User: Here is the target, a WhiB family transcriptional regulator from Rhodococcus: MNPENIPSIADHPNFRLASCRQVDPQTADEYWHPQRYNSAVAKMARRICQGCVILDDCRTYALKTLPEHGIWGGLDPHQIEQAAGYGGQGA

And here is the starting nanobody: QVQLVESGGGLVQSGDSLRLSCTASGRTSSIDVMGWYRQAPGKRRELVADIDDDDTTDYADSVKGRFTISRDNTKDTVYLQMNSLKPEDTAVYYCNAFSEREVHSYWGKGTQVTVSS

In silico complex, binder last:
Amino acid sequence: MNPENIPSIADHPNFRLASCRQVDPQTADEYWHPQRYNSAVAKMARRICQGCVILDDCRTYALKTLPEHGIWGGLDPHQIEQAAGYGGQGA
Amino acid sequence: QVQLVESGGGLVQSGDSLRLSCTASGRTSSIDVMGWYRQAPGKRRELVADIDDDDTTDYADSVKGRFTISRDNTKDTVYLQMNSLKPEDTAVYYCNAFSEREVHSYWGKGTQVTVSS
Repeated sequence: MNPENIPSIADHPNFRLASCRQVDPQTADEYWHPQRYNSAVAKMARRICQGCVILDDCRTYALKTLPEHGIWGGLDPHQIEQAAGYGGQGA
Repeated sequence: QVQLVESGGGLVQSGDSLRLSCTASGRTSSIDVMGWYRQAPGKRRELVADIDDDDTTDYADSVKGRFTISRDNTKDTVYLQMNSLKPEDTAVYYCNAFSEREVHSYWGKGTQVTVSS
């Protein structure tokens, strides 16, 4: 869910160049919105994000909107919460 | 550039076992993950099991303890051993391979598995 004042990442001028957009929509949904985040494909999807041309913008979007599902900016929802400061304290 | 061929599907009784095979050919050195998906009529395709280059495996909760994914020494063939089959396992089973470098997904044509009660 996107908070009211944050533009959707889909409106990013380079969104169609994102690594996750280089496969068909069904495959993209399965890989970047997986049912399980420890699968080999989900781990690989996170690695692919690390080379994405809009990685930093996608990650910033995720940290601001706290999506409950999916891999955003190379992070799963738990990692996003930790990076946003809810679960990341206590290293 | 990569072709996947599944085999081993069929009609079996509840409680039976079945072994699926998927062989990759072509530019197989670029493949990083192989896995099995299934799709029953009227349902979304779901990931059943996958295996990476380090032979680390993952399974859907509904098949844990009953299904085993494995790969031969060449890493071009992946297997799904399906034990204690249930009618709920009835689906078309698809082999999938993905190349991280190419950001490209390859799919087989699927093999039907039907489990009668």

How does it sit?

Expert: All structures and binding outcomes here are computed predictions, with no assay behind them. Numbering runs sequentially along each chain, without an antibody scheme.

The binder's CDR3 lays Phe98 against target Val23, Tyr31, Met44 and Ile48. In CDR2, Asp50 hydrogen-bonds to the backbone of target Ala40 and Val41, while Asp58 pairs with Arg36 in a target loop. Framework Arg44 and Arg45 form salt bridges with target Asp29 and Glu30. Each variant is compared with the parent, the best design so far.

User: What happens with F98Y and S105Y? Phe98 covers that hydrophobic patch, and Ser105 hydrogen-bonds to target Tyr31.

Expert: Binding probably deteriorates sharply, and no reliable pose emerges. A buried hydroxyl at 98 or extra bulk at 105 could be responsible.

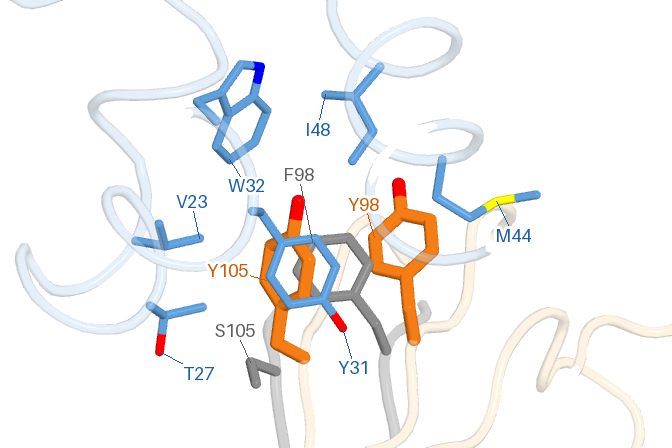
F98Y and S105Y near target Tyr31, Met44 and Ile48, with old side chains gray, new ones orange and target residues blue. Here and below, any dashes link polar atoms that lie close in one sampled model; the description keeps to bonds found in a majority of the models.

User: Do D58N and E102R hurt or help? Asp58 touches target Arg36, Asn38 and Ser39; Glu102 has no regular partner.

Expert: They are predicted to hurt badly, leaving the placement uncertain. Both make the binder more positive, which may suit this partly basic site poorly.

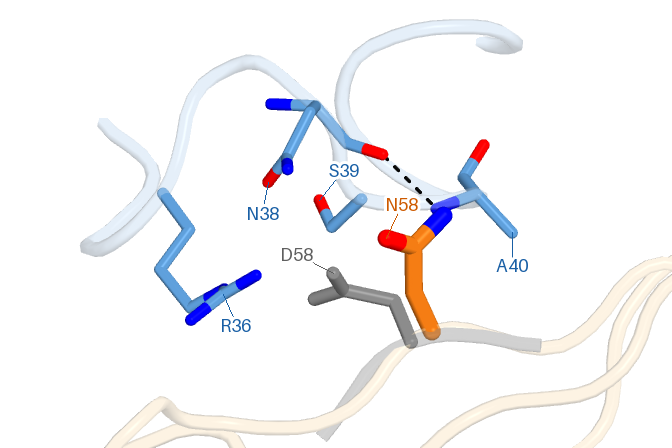
D58N beside target Arg36, Asn38 and Ser39.

User: What is the expected effect of D52E and T56F? These CDR2 residues only graze target Ala40 and Lys43, respectively.

Expert: Much diminished binding is expected, with no dependable pose. Both side chains grow, so crowding against the target helix is possible.

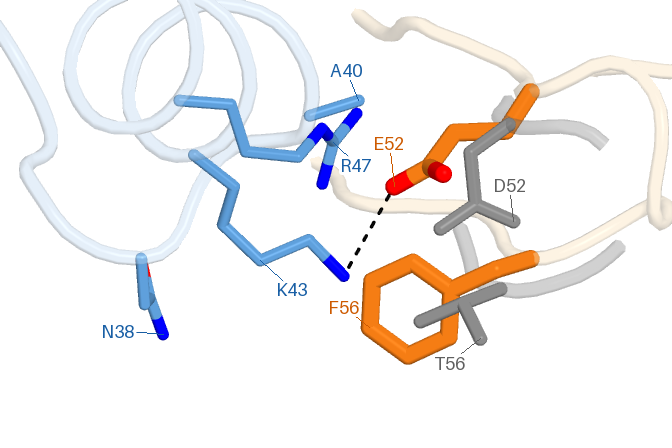
D52E and T56F near target Ala40 and Lys43.

User: Could D50T and D58R weaken the interaction? They replace the acids facing the target's Ala40–Val41 backbone and Arg36.

Expert: Yes, they likely weaken it greatly, and the pose is unresolved. Threonine may not reproduce the backbone bonds, and arginine could repel target Arg36.

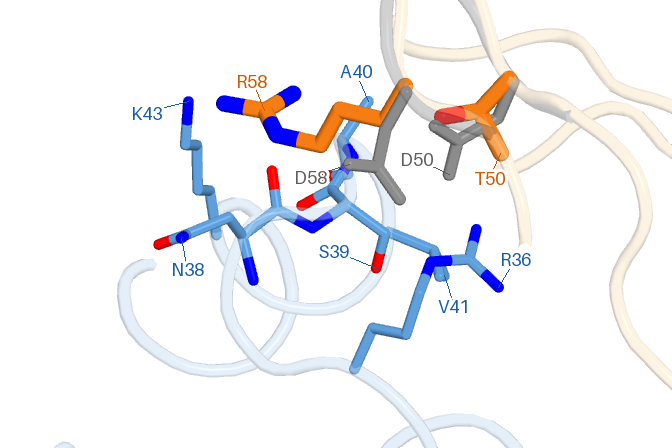
D50T and D58R laid onto the parent's pose, near target Arg36, Ala40 and Val41.

User: Is the binder worse after D32I and S105T? Asp32, in CDR1, brushes target Met44, and Ser105 bonds to target Tyr31.

Expert: Yes, it is predicted to bind worse. Both new residues branch close to the backbone and may fit awkwardly, but no trustworthy pose is available to show it.

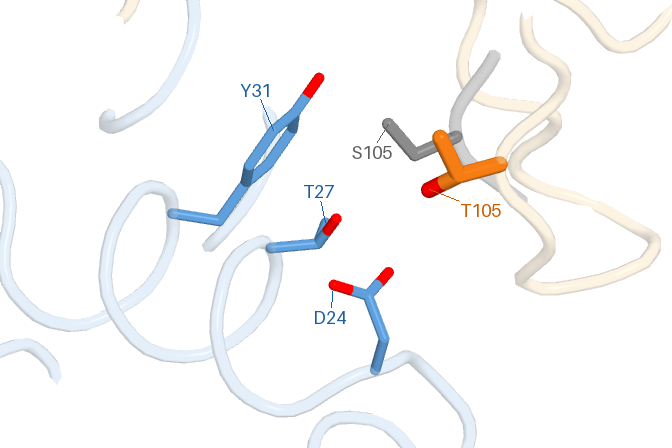
S105T near target Asp24, Thr27 and Tyr31.

User: What is the impact of D52Y alone, given how lightly Asp52 touches target Ala40?

Expert: Predicted binding strength drops steeply, without a settled pose. Since the variant with glutamate here also fares poorly, space may be tight despite the light contact.

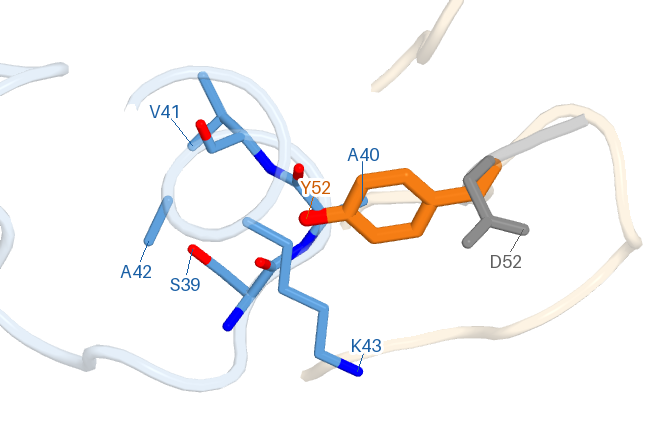
D52Y laid onto the parent's pose, near target Ala40 and Lys43.

User: What happens with V33L and F98I? Val33 rests on target Ala40 and Met44, adjoining the patch under Phe98.

Expert: Binding probably deteriorates severely, and the placement is unclear. Both positions remain hydrophobic, suggesting that shape matters too, though either mutation could be the cause.

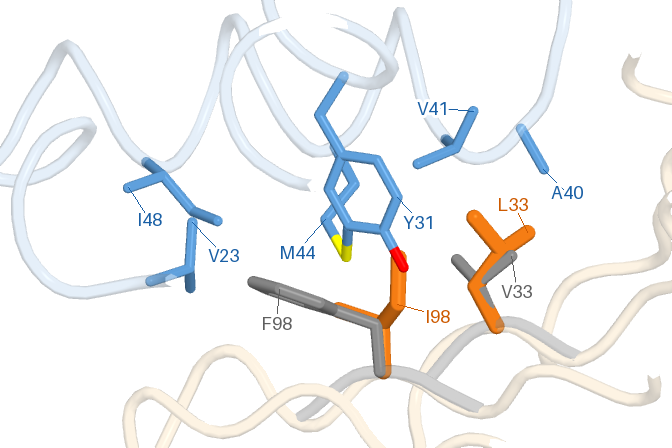
V33L and F98I laid onto the parent's pose, near target Tyr31, Ala40 and Met44.

User: Do Y59W and V103I hurt or help? Tyr59 makes a backbone hydrogen bond to target Arg36, and Val103 lies against target Gln22 and Ile48.

Expert: Neither, by prediction, so the parent stays. Trp59 keeps the bond, which needs no particular side chain, and Ile103 also reaches target Ser19. Binder Asp52 and Thr56 engage target Lys43 while binder Leu47 loses its bond to Arg36, perhaps an even trade.

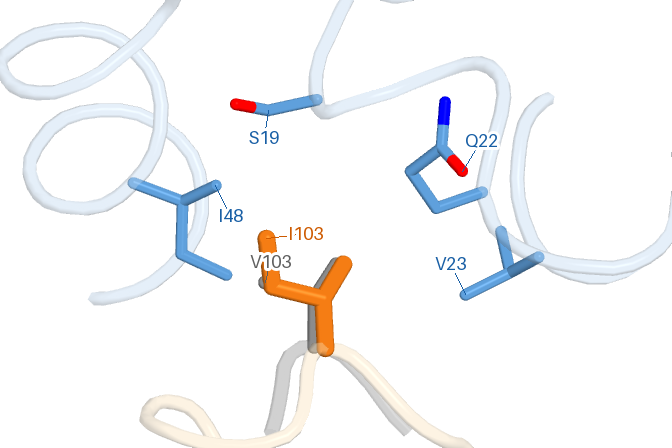
V103I near target Ser19, Gln22 and Ile48.

User: What is the expected effect of D58S, replacing the acid that bridges to target Arg36 and touches Asn38 and Ser39?

Expert: It is expected to enhance binding, and this variant becomes the parent. Ser58 hydrogen-bonds to Arg36 and keeps the other two contacts. Binder Asp32, Tyr37 and Arg45 gain contacts with target Met44, Glu30 and Gln35, respectively, though CDR3 loses some hydrophobic contact. The smaller polar side chain may let the binder settle closer to the target loop.

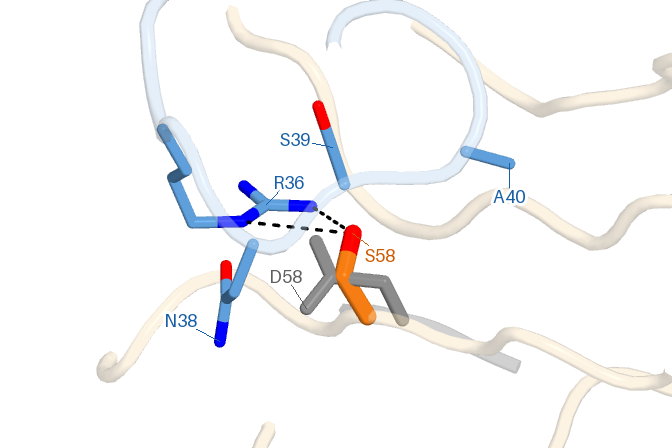
D58S beside target Arg36, Asn38 and Ser39.

User: Could N96F weaken the interaction? Asn96, in CDR3, hydrogen-bonds to target Tyr31.

Expert: Yes, it likely does. Phe96 meets target Val41 but gives up that bond, and binder Thr56 and Trp107 lose contacts. The ring may nudge the binder out of position.

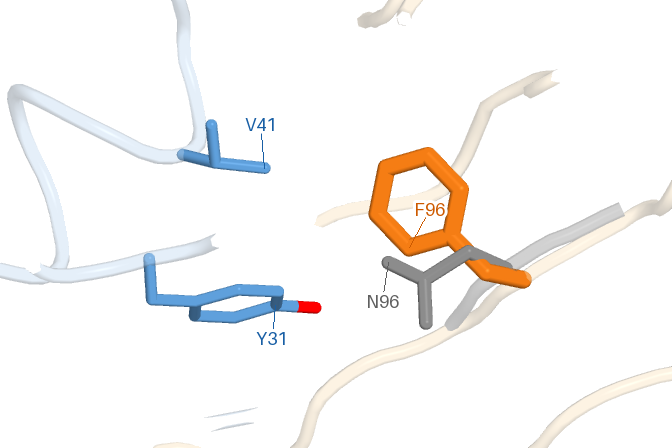
N96F near target Tyr31 and Val41.

User: Is the binder worse after S30E and T56E? Ser30 has no lasting contact; Thr56 now touches target Ala40 and hydrogen-bonds to target Lys43.

Expert: Yes, far worse in the prediction, with no reliable pose. The contacts do not explain this, since glutamate could plausibly pair with Lys43.

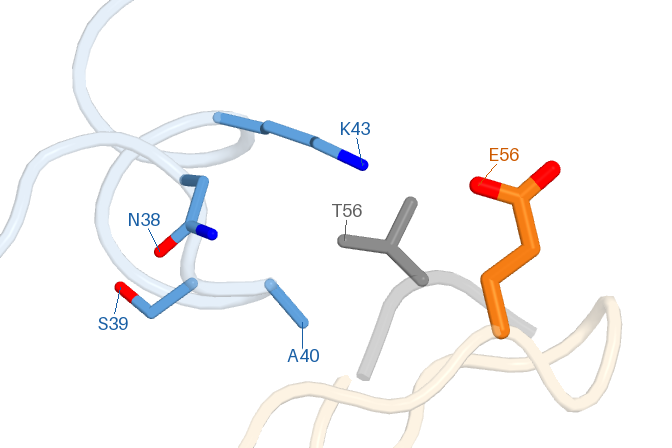
T56E near target Ala40 and Lys43.

User: What is the impact of S58A and V103S? Ser58 bonds to target Arg36, while Val103 now only skims target Ser19, Gln22 and Val23.

Expert: Computed binding strength falls heavily, and the pose is uncertain. Losing the hydroxyl at 58 or the hydrophobic group at 103 could account for it.

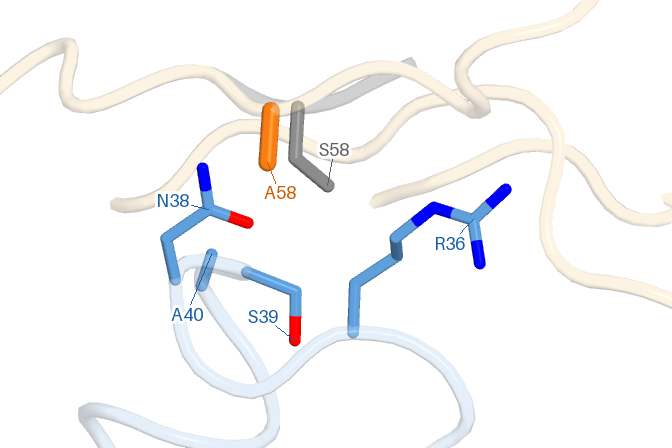
S58A beside target Arg36, Asn38 and Ser39.

User: What happens with S58V alone, at that same contact with target Arg36?

Expert: Binding probably deteriorates greatly, with no convincing placement. Valine is branched and lacks a hydroxyl, so this position seems to want something small and polar.

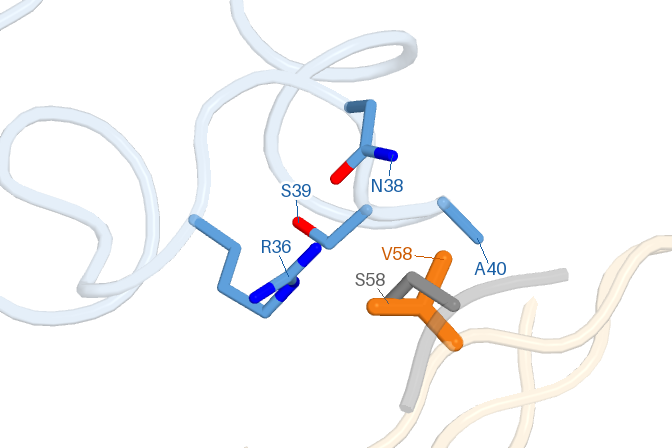
S58V beside target Arg36, Asn38 and Ser39.

User: Do S29Y and D54E hurt or help? Ser29 has no consistent partner, and Asp54 now bridges to target Lys43 and Arg47.

Expert: They are predicted to help, and both carry forward. Tyr29 also lacks a steady partner, Glu54 keeps both salt bridges, and binder Val103 regains target Ile48. The longer acid may reach the basic pair more comfortably, but its contribution is not isolated.

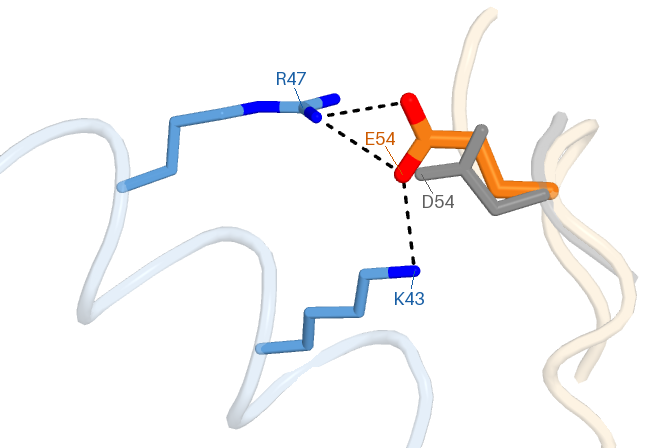
D54E beside target Lys43 and Arg47.

User: What is the expected effect of D50P and S105T? Asp50 bonds to the target's Ala40–Val41 backbone, and Ser105 now bonds to target Thr27.

Expert: Binding is expected to diminish greatly. Pro50 touches Ala40 and Val41 without hydrogen bonds, Thr105 switches its bond to target Asp24, and the framework loses its backbone bonds to target Gln35. New polar contacts elsewhere apparently do not compensate. Losing the Asp50 anchor is a plausible cause, although Thr105 also appears in an earlier weaker variant.

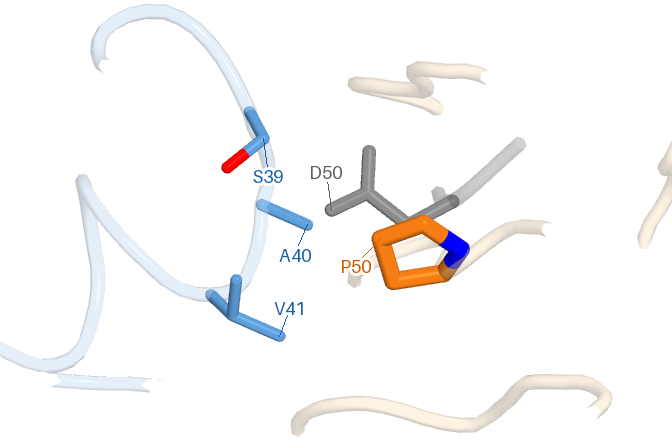
D50P beside target Ser39, Ala40 and Val41.

User: Could V33F and S58M weaken the interaction? Val33 meets target Ala40 and Met44; Ser58 meets target Arg36 and Ser39.

Expert: Yes, they likely weaken it drastically, leaving no dependable pose. Both add bulk at close contacts, and methionine cannot replace the serine hydroxyl.

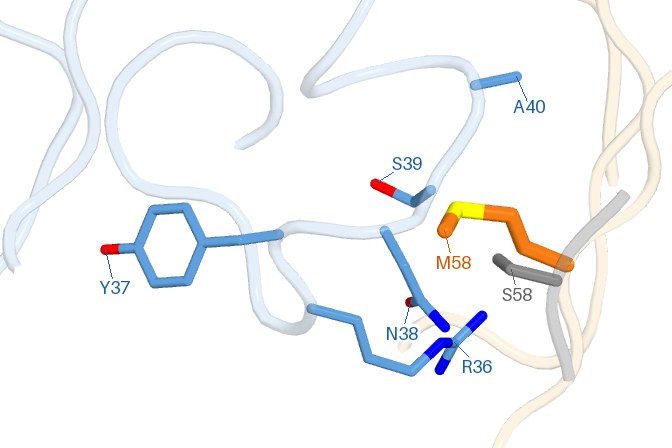
S58M laid onto the parent's pose, near target Arg36, Asn38 and Ser39.

User: Is the binder worse after R101K and V103L? Arg101 makes no sustained contact, and Val103 touches target Ile48.

Expert: No, predicted binding is about the same, and the parent is kept. Lys101 stays unengaged and Leu103 retains Ile48, as might be expected of conservative swaps. A few contacts disappear, including binder Glu54's bridge to target Arg47, without evident cost.

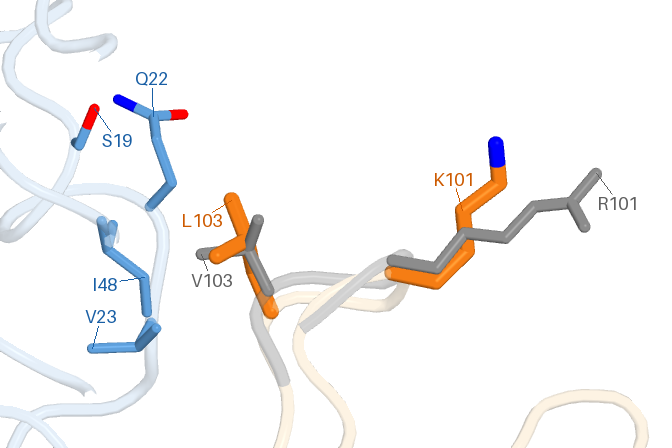
R101K and V103L, with target Gln22, Val23 and Ile48.

User: What is the impact of D32N and S105G? Asp32 rests on target Met44, and Ser105 bonds to target Thr27.

Expert: Predicted binding strength increases, making this the parent. Asn32 keeps Met44, Gly105 only brushes target Asp24 and Thr27, and binder Asn96 now nestles against target Tyr31. Removing a charge beside methionine may help, as may freeing space at 105; the two effects cannot be separated.

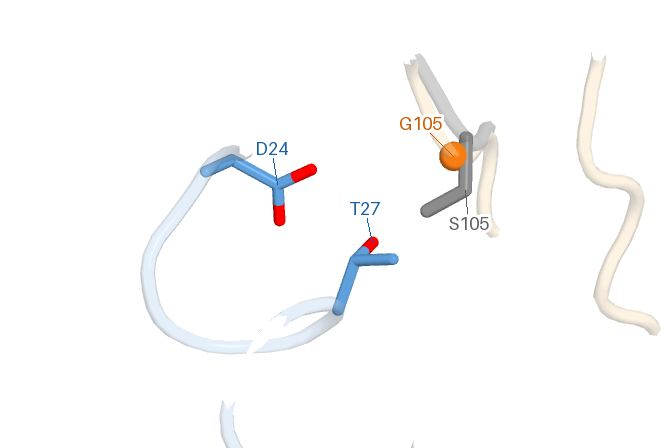
S105G near target Asp24 and Thr27.

User: What happens with T56E and V103L? Thr56 touches target Ala40 and Lys43, and Val103 touches target Ile48.

Expert: Binding probably stays level, so neither is adopted. Glu56 forms a salt bridge with Lys43, and Leu103 adds target Gln22 and Val23. Losses elsewhere, including binder Asn96's packing against target Tyr31, may offset the gains. Glu56 appears tolerable here, so its earlier poor showing may reflect S30E or the different parent.

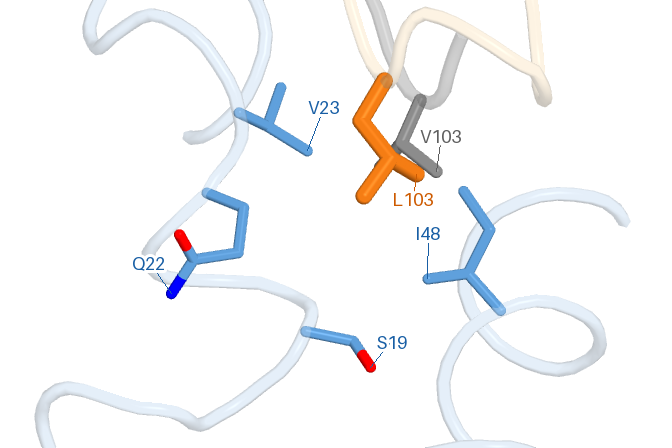
V103L near target Gln22, Val23 and Ile48.

User: Which design is best overall?

Expert: The one carrying S29Y, D32N, D54E, D58S and S105G, which has a confidently modelled interface and is predicted to bind far better than the start: QVQLVESGGGLVQSGDSLRLSCTASGRTYSINVMGWYRQAPGKRRELVADIDDEDTTSYADSVKGRFTISRDNTKDTVYLQMNSLKPEDTAVYYCNAFSEREVHGYWGKGTQVTVSS

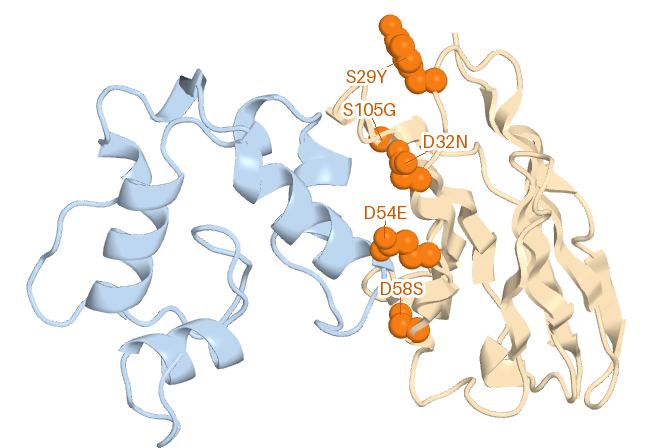
The final complex, with the target pale blue, the binder pale orange and side chains that differ from the start as orange spheres.

User: What does this target want from a binder?

Expert: The predictions favor a close-fitting hydrophobic center, with binder Phe98 over target Tyr31, Met44 and Ile48, and Val33 against target Ala40 and Met44. Around it, they favor Asp50 bonding to the target's Ala40–Val41 backbone, Asn96 bonding to target Tyr31, and acids at 52, 54 and 100 facing target Lys43 and Arg47. Framework Arg45 and Leu47 hold the target's Gln35–Arg36 loop.

The clearest single preference is a small polar serine at 58, beside target Arg36. Neutral Asn32 and tiny Gly105 are favored as a pair, as are Tyr29 and Glu54, while position 103 accepts valine, isoleucine or leucine.

The predictions argue against aromatic bulk at 52 or 96 and hydrophobic residues at 58. Replacing Asp50 or Phe98, or enlarging Val33, also looks risky, though that evidence comes only from paired mutations.